Target, a DUF4440 domain-containing protein from Achromobacter: MDTPPPQALALLRELRSAFIQGDWTALRATFAHAQFSIKGSATTVESFQRFLHARRFVLTDLVLERVLDLRARDDALVLNGRYALIGQRGTQASRDGIICDATLSLARSGALWLVTSLHAVCPPERALWHNRPNAEAPIDFADASACDGLALASHGIVAGCPWR

Starting binder, a nanobody (VHH): QVQLVESGGGLVQAGDSLRLACAASGITFSIPSMGWFRQAPGKEREYIARIIMVEGTTYYADSVKGRYTISRDNAKNTAYLQMNSLKPEDTANYYCAAGSVLASRFSVESIAYWGQGTQVTVSS

The predicted pose of the binder on its target:
């Protein structure tokens, strides 16, 4: 099993941060030459932003709950993950979310890592638009130390570490 | 294969203006972001400005805000830095940089490509 390149992991971390912070300018530019789709919801980053806005949904967390598949090489990374998209709707005090399966592809071109595609499916039956229990924090994919056996055990995800 | 070539440096007097250009070549993909850093003698390399090439959105360090303007010609993969009201403190070697559009990746440690640098000297 190949260890993911540190620069590829850093790009995944920065992508998560951009979504959580709502950096739509950076996200649009990141996907300007990449494939992007969320089946049934958006075919561009712009339409995804509008989809969230129309629902008064402010994304506050993006949690990788389960790695479905991971392929890593020196010049490419493909991650198929099950994500919880967590946020707040309107003025509600409670948090809502939806479970999506997303495939994210990265490639190295020279010294630069680029996003080449993101494809996600967010079935309506997985929507958590009301309350989502948050008893344990899932693995933080952007944190390179997340595969530490002790840290993962405290989060209940030890058996699912894809890096080891 | 990617090369960044700076031009436009030189010797000017305080209060003058100067325009730097950085052309990227050897590219089989669109450069996401270009920007400028500078390094004065004995100092660490300092971020100045960046531009998102496809969108044209600009960002500036506080030290140059209001005096410098970054722009681009995306069709030519070229970024420009207009420097106005130059001060002796602006004397430095100016480096073009190319990297990610994501803010945390536009730092000295994370830049993918550097130019060779062009000297700007501002005399009193």
């Amino acid at each position: 099993m190949d260890t993911p390149p540190p620069q590829a992991l850093a790009l995944l971390r920065e992508l998560r941060s951009a979504f959580i912070q709502g950096d739509w300018t950076a996200l649009r530019a990141t996907f300007a030459h990449a494939q992007f789709s969320i089946k049934g919801s958006a075919t561009t980053v712009e339409s995804f932003q509008r989809f969230l806005h129309a629902r008064r949904f402010v994304l506050t967390d993006l949690v990788l709950e389960r790695v479905l598949d991971l392929r890593a090489r020196d010049d490419a990374l493909v991650l198929n993950g099950r994500y919880a998209l967590i946020g707040q709707r309107g003025t509600q005090a409670s948090r809502d979310g939806i479970i999506c399966d997303a495939t994210l592809s990265l490639a190295r071109s020279g010294a630069l890592w680029l996003v080449t595609s993101l494809h996600a499916v967010c079935p309506p039956e997985r929507a958590l638009w009301h309350n989502r229990p948050n008893a344990e924090a899932p693995i933080d994919f952007a944190d390179a130390s997340a595969c530490d056996g002790l840290a993962l055990a405290s989060h209940g995800i030890v058996a699912g570490c894809p890096w080891r | 294969q990617v090369q960044l070539v700076e031009s436009g440096g030189g010797l000017v007097q305080a209060g003058d203006s100067l325009r730097l250009a950085c052309a990227a070549s050897g590219i089989t993909f669109s450069i996401p972001s270009m920007g400028w850093f500078r390094q004065a003698p004995g100092k660490e390399r300092e971020y100045i400005a960046r531009i998102i090439m496809v969108e044209g959105t600009t960002y500036y360090a506080d030290s140059v805000k209001g005096r410098y303007t970054i722009s681009r010609d995306n069709a030519k993969n070229t970024a420009y830095l207009q420097m106005n009201s130059l001060k002796p403190e602006d004397t430095a070697n100016y480096y073009c940089a190319a990297g990610s559009v994501l803010a945390s990746r536009f730092s000295v440690e994370s830049i993918a490509y550097w130019g060779q640098g062009t000297q700007v000297t501002v005399s009193s």

The site on the target combined a helical surface, including Glu14, Leu15, Thr25, Ala26, Arg28, Ala29 and Thr30, with the loop residues Ala32 and His33 and a strand-loop-strand segment from Ser109 to Leu114. All structures and binding effects described here were computed, and none was measured. Residues are numbered sequentially along each chain, with no antibody numbering scheme.

In the starting model, the nanobody's CDR1 lay against target His33, Ser109, Leu112 and Leu114. CDR2 covered Thr25, Ala29 and Ala32, with its Glu55 forming a salt bridge to target Arg28. CDR3 reached both the helical surface and the turn around target Ala111. Each variant was made from the best design so far, called the parent, and compared with it.

The first variant combined I52L and Y59W in CDR2 with R105K in CDR3. Ile52 had grazed target Thr25 and Ala29, Tyr59 had just reached Thr25, and Arg105 had no consistent partner. Computed binding went down sharply, and the starting design remained the parent. The variant could not be placed reliably on the target, and the loss could not be assigned to any one mutation.

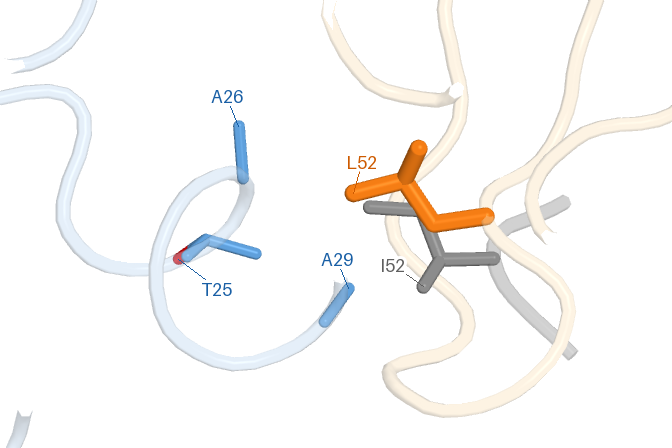
I52L near target Thr25, Ala26 and Ala29, with the old side chain in gray, the new one in orange and target residues in blue. Each close-up shows one of several predicted models, with close polar atoms joined by dashes; a bond that most other predictions lack is treated as absent in the text.

L102P replaced a CDR3 leucine that rested against target Glu14. Predicted affinity was essentially unchanged, and the mutation was not kept. Proline contacted target Glu14 and Leu15, while binder Tyr59, Ser100 and Ser104 gained hydrogen bonds to target Asp23, the Trp113 backbone and Gln21, respectively. Binder Val54 lost its contact with target Ala29. The interface seemed to have rearranged without net benefit.

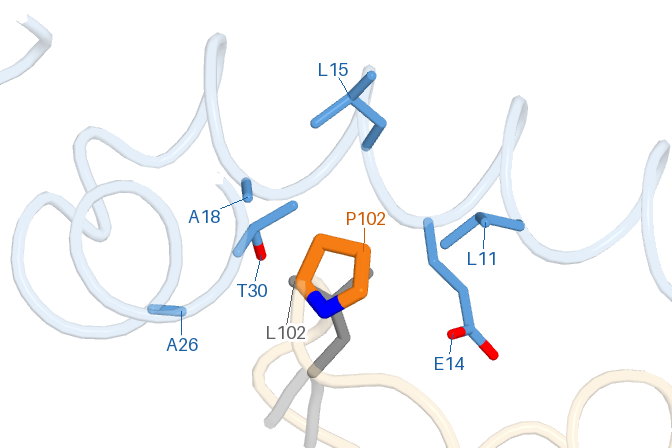
L102P with target Leu11, Glu14, Leu15, Ala18, Ala26 and Thr30.

S104R put a long, positively charged side chain in place of a CDR3 serine that lightly touched target Glu14. The result was a predicted loss, so serine stayed. Arginine made no salt bridge with the glutamate and only skimmed target Ser17 and Gln21. It probably added bulk and flexibility without finding a useful partner.

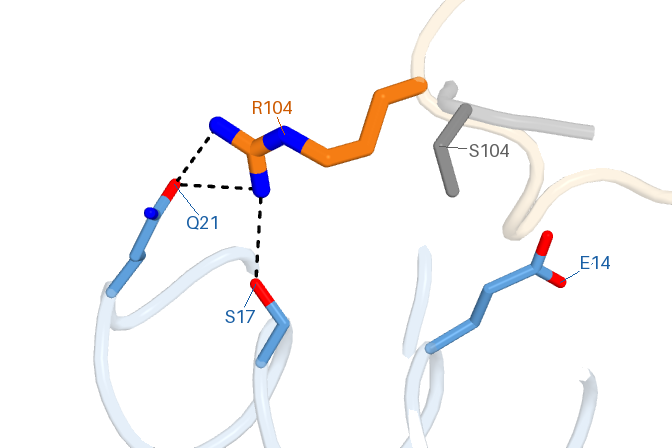
S104R beside target Glu14, Ser17 and Gln21.

Y113T changed a CDR3 tyrosine that lay against target Ala111 and hydrogen-bonded to the backbone of Ser109 and Ala111. Predicted affinity fell steeply, and the variant was dropped. No dependable model of the complex emerged. A short, branched threonine plausibly could not cover the target's turn as an aromatic ring had.

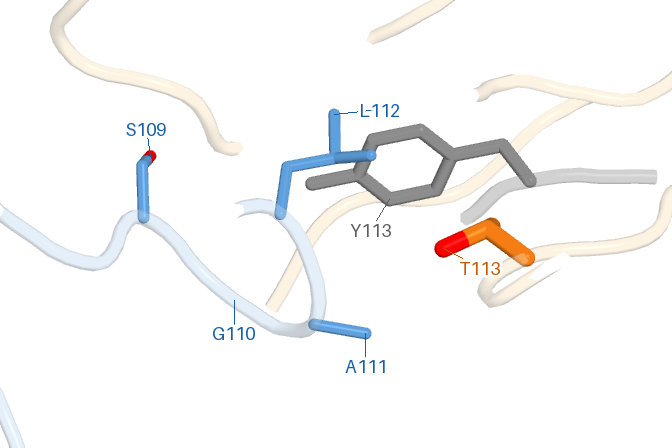
Y113T at target Ser109, Gly110, Ala111 and Leu112.

S104Q exchanged the serine near target Glu14 for a longer, uncharged polar residue. It was predicted to impair binding and was set aside. Glutamine made only glancing contacts with target Glu14, Ser17 and Gln21. Since arginine had also done worse than serine, length looked a likelier problem than charge.

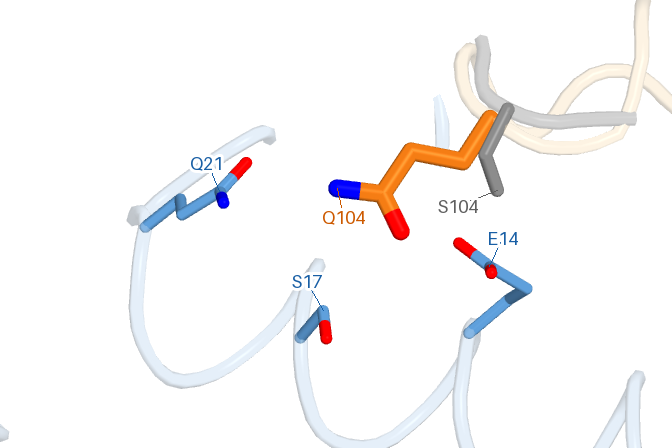
S104Q beside target Glu14, Ser17 and Gln21.

V101A shortened a CDR3 valine seated against target Ala26, Ala29 and Thr30. Computed binding went up, and this variant became the parent. Alanine touched the same residues more lightly, and binder Pro32 gained a contact with target Leu114. The target's short side chains leave its helix backbone close to the surface here, so a branched valine may have held the nanobody slightly away.

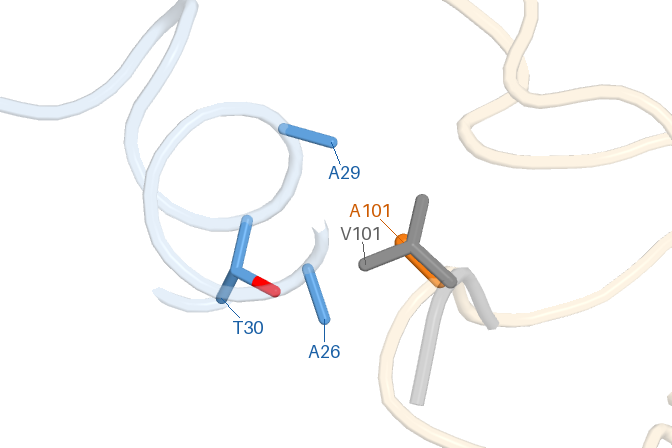
V101A facing target Ala26, Ala29 and Thr30.

G99R, S100N and L102Y were introduced together in CDR3. Gly99 and Ser100 had brushed target Leu112, while Leu102 was now nestled among target Glu14, Leu15, Ala26 and Thr30. A large predicted loss followed, and none of the mutations was retained. The bound arrangement was too uncertain to yield contacts. Enlarging three nearby residues may have crowded the interface or reshaped the loop, but their effects could not be separated.

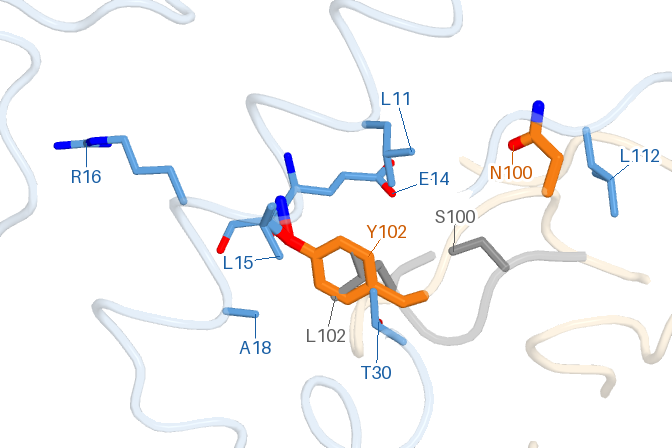
L102Y and S100N with target Leu11, Glu14, Leu15, Arg16, Ala18, Thr30 and Leu112.

A101P altered the new alanine, which sat lightly on target Ala26, Ala29 and Thr30. Predicted affinity fell, and alanine was kept. Proline pressed more closely on Ala29 and Thr30, but binder Ser30 lost a hydrogen bond to target His33. As with valine, extra bulk here may have worsened the fit elsewhere, and proline's restricted backbone could have added to the cost.

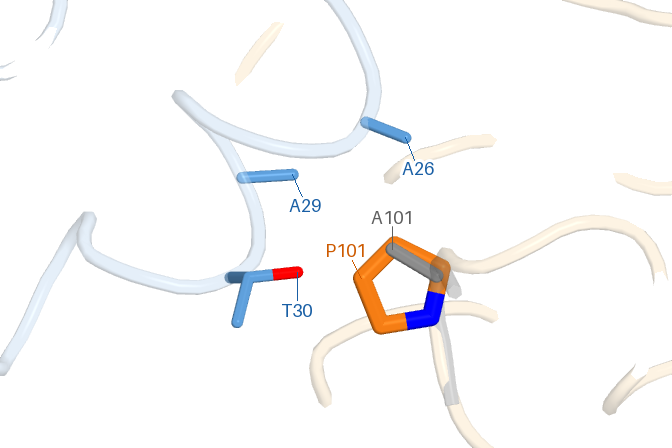
A101P facing target Ala26, Ala29 and Thr30.

F29G removed the CDR1 ring that covered target Ser109, Leu112 and Leu114. Computed binding went down, leaving the parent in place. Glycine made no lasting contact, binder Ser30 lost its hold on target His33, and binder Pro32 came away from target Leu114. The phenylalanine probably both buried the two leucines and helped position the rest of CDR1.

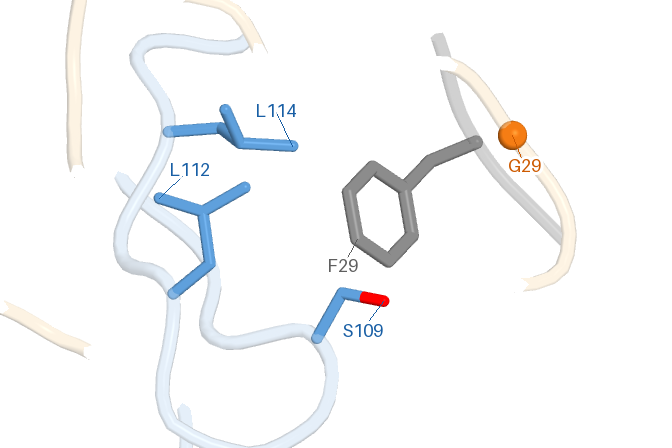
F29G over target Ser109, Leu112 and Leu114.

Y113W enlarged the CDR3 ring that, in this parent, contacted target Gly110 and Ala111 and hydrogen-bonded to the Ser109 and Ala111 backbone. The mutation was predicted to impair binding severely and was discarded. Tryptophan lay on target Ala111 and Leu112 without those hydrogen bonds. CDR2 gained contacts with target Asp23, Thr25 and Ala26, while CDR1 lost contacts with His33 and Leu114, suggesting that the larger ring had tilted the whole nanobody.

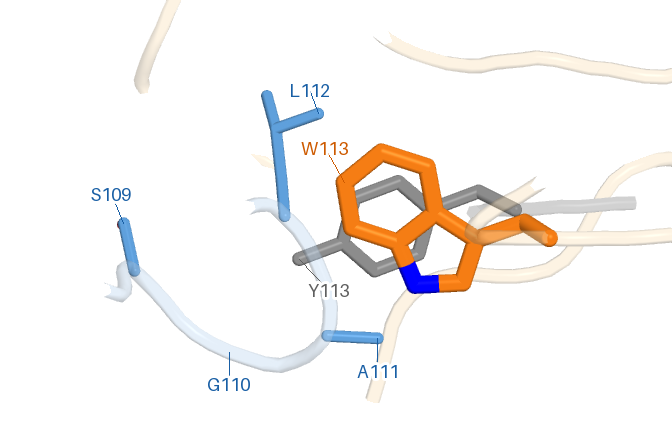
Y113W at target Ser109, Gly110, Ala111 and Leu112.

S30P, V54S and A103P changed one residue in each CDR. Ser30 had touched and hydrogen-bonded to target His33, Val54 had rested on target Ala29 and Ala32, and Ala103 had just reached target Glu14. Together they gave a predicted gain, and all three were carried forward.

Pro30 stayed against His33 without the hydrogen bond, Ser54 touched its two alanines only faintly, and Pro103 grazed target Asp23 and Ala26. Binder Ile52 and Ala101 closed in on target Ala29, although binder Glu55 also came near the like-charged target Glu46. The prolines may have stiffened their loops in a suitable shape, but no single mutation could be credited.

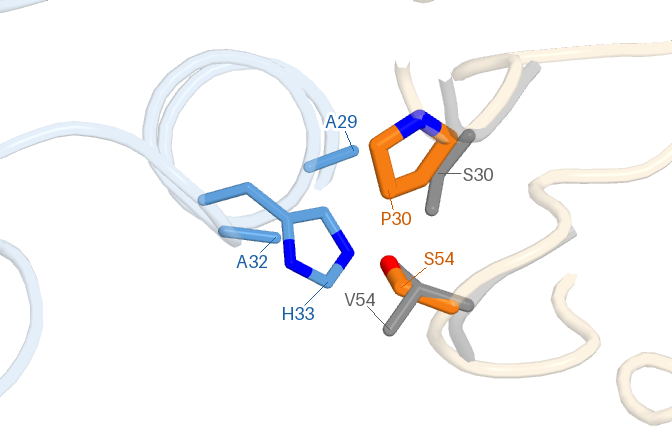
V54S and S30P with target Ala29, Ala32 and His33.

S100D added a negative charge at a CDR3 position in slight contact with target Leu112. Computed binding held level, and the parent was retained. Aspartate skirted target Leu11, Leu112 and Trp113, and binder Ile52 lost its packing against target Ala29. Neither serine nor aspartate appeared to engage the target enough to matter.

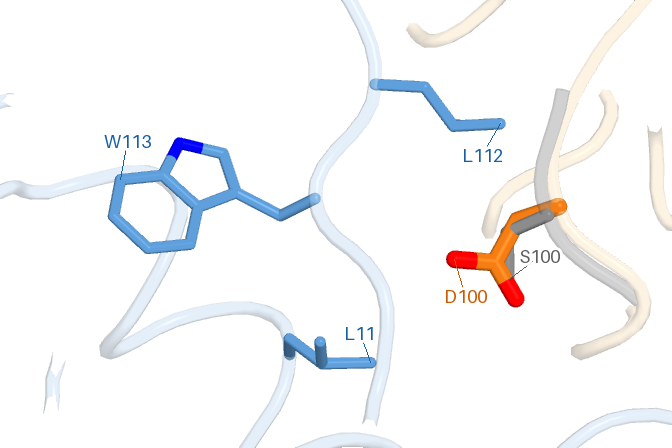
S100D near target Leu11, Leu112 and Trp113.

Y113F took the hydroxyl off the tyrosine that rested on target Ala111 and hydrogen-bonded to the Ser109 and Ala111 backbone. There was no appreciable change in predicted affinity, and tyrosine stayed. Phenylalanine lost the hydrogen bonds and settled against target Leu112. Taken with threonine and tryptophan, both tried in earlier parents, this suggested that a ring of suitable size mattered more than the hydrogen bonds.

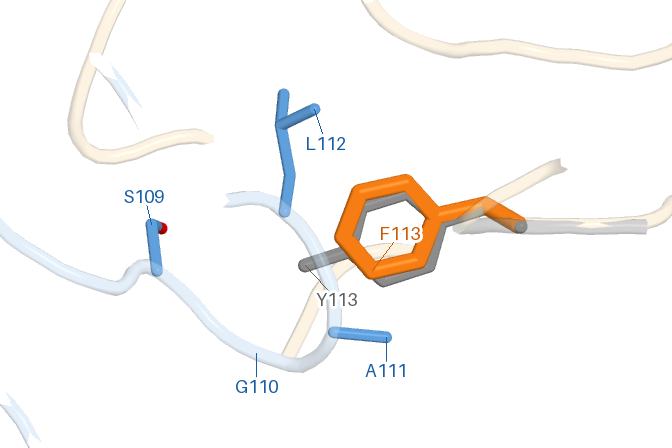
Y113F at target Ser109, Gly110, Ala111 and Leu112.

P32W replaced the CDR1 proline lying on target Leu112 and Leu114. Predicted affinity fell far below that of the parent, which was kept. Tryptophan held only the Leu112 contact. Binder Ile31 met target Ala29 as Ile52 left it, and binder Glu55 shifted its packing from target Arg28 to Thr25. The bulky indole probably did not fit the space the proline had filled, displacing CDR2 as well.

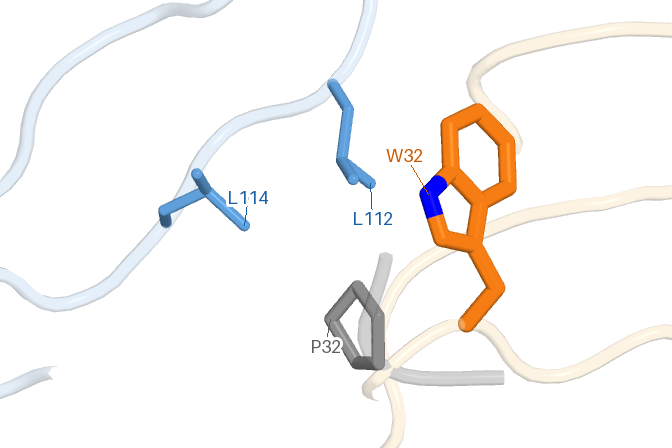
P32W against target Leu112 and Leu114.

T28S removed a methyl group from a CDR1 threonine that hydrogen-bonded to target Ser109. The variant was predicted to bind about as well as the parent and was not adopted. Serine kept only a faint contact with Ser109. That hydrogen bond was probably worth little, as is common where water can take over.

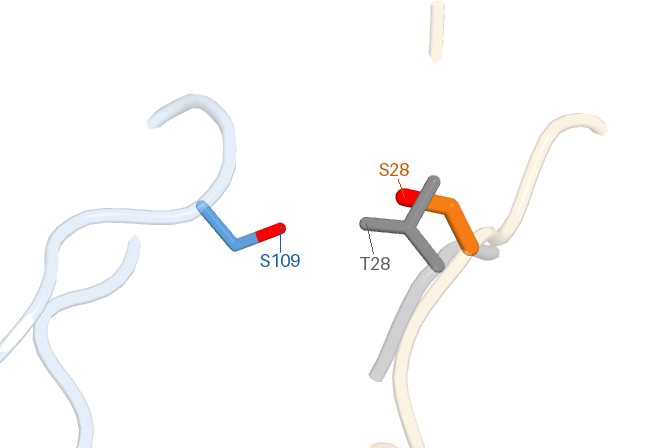
T28S next to target Ser109.

Y59D swapped a CDR2 tyrosine, marginally in contact with target Thr25, for a short acidic residue. This brought a predicted loss, and tyrosine was retained. Aspartate had no persistent contact with the target. So small a change in contacts did not explain the result, though the ring may have supported the binder's own structure.

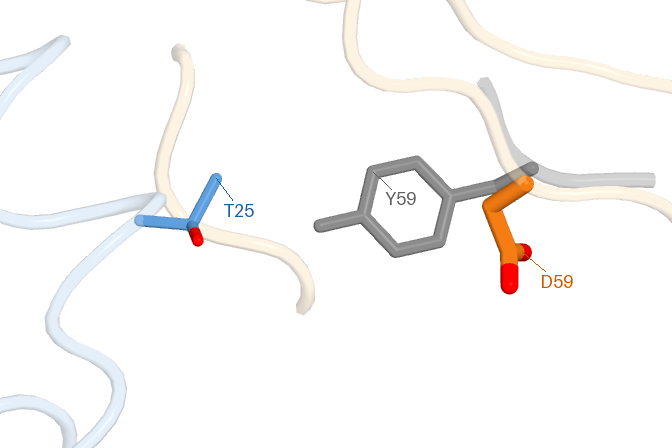
Y59D near target Thr25.

I52L, this time alone, moved the branch point of a CDR2 side chain that rested on target Ala29. Predicted affinity rose, and the variant became the parent. Leucine kept the Ala29 contact and added target Thr25, one helical turn away, so its shape likely spanned this face better. The earlier predicted loss with I52L may therefore have come from Y59W or R105K, or from the different parent.

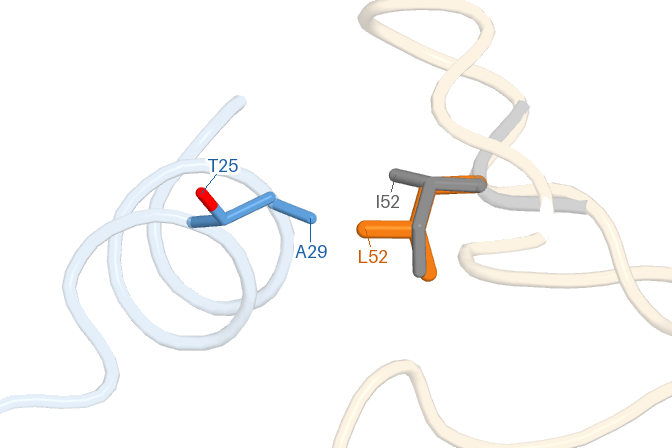
I52L against target Thr25 and Ala29.

R105S shortened a CDR3 arginine that now lay against target Glu14. Computed binding stayed about the same, and the mutation was not taken forward. Serine scarcely reached the glutamate. Arginine had formed no salt bridge with it despite their opposite charges, which may be why it was dispensable.

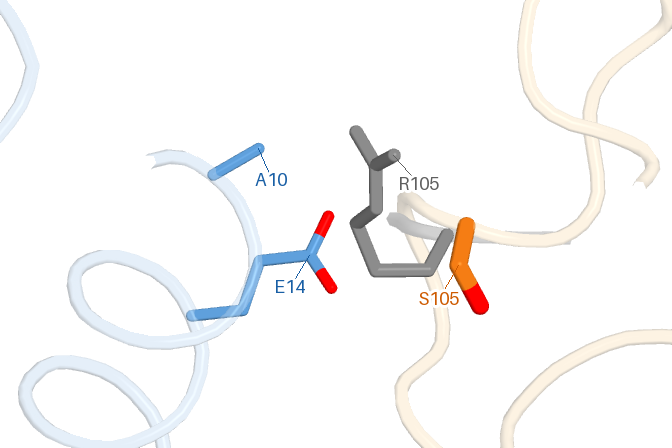
R105S near target Ala10 and Glu14.

The best design carried S30P, I52L, V54S, V101A and A103P. It showed a large predicted gain over the starting nanobody, and its interface was modelled with confidence.

Final sequence: QVQLVESGGGLVQAGDSLRLACAASGITFPIPSMGWFRQAPGKEREYIARILMSEGTTYYADSVKGRYTISRDNAKNTAYLQMNSLKPEDTANYYCAAGSALPSRFSVESIAYWGQGTQVTVSS

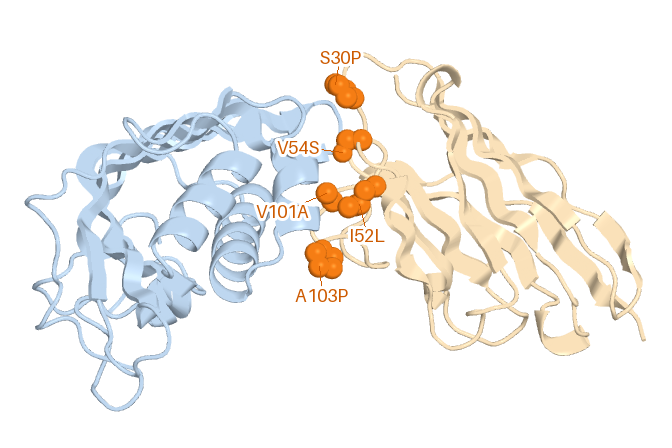
The whole final complex, with the target in pale blue, the binder in pale orange and side chains that differ from the start as orange spheres.

Overall, the predictions favored a closely fitted, largely nonpolar interface. On the target's Ser109 to Leu114 segment, they favored binder Phe29 and a compact Pro32 over the two leucines, with tyrosine or phenylalanine at binder position 113 beside the turn. On the helical surface, they favored leucine at binder position 52 across target Thr25 and Ala29, and a small alanine at binder position 101. Binder position 102 accepted leucine or proline against target Glu14 and Leu15. Serine was preferred at binder position 104, where it hydrogen-bonded to target Glu14 in the final model.

Binder Pro30, Ser54 and Pro103 were supported only as a set. The salt bridge from binder Glu55 to target Arg28 was present at both start and finish but was never tested by mutation, and binder positions 28, 100 and 105 tolerated the single changes tried. The predictions argued against removing the binder's rings at 29, 59 or 113, placing tryptophan at 32 or 113, adding bulk at 101, lengthening 104, or enlarging 99, 100 and 102 together. Side-chain size and shape were generally a better guide to computed binding than added hydrogen bonds or nearby opposite charges.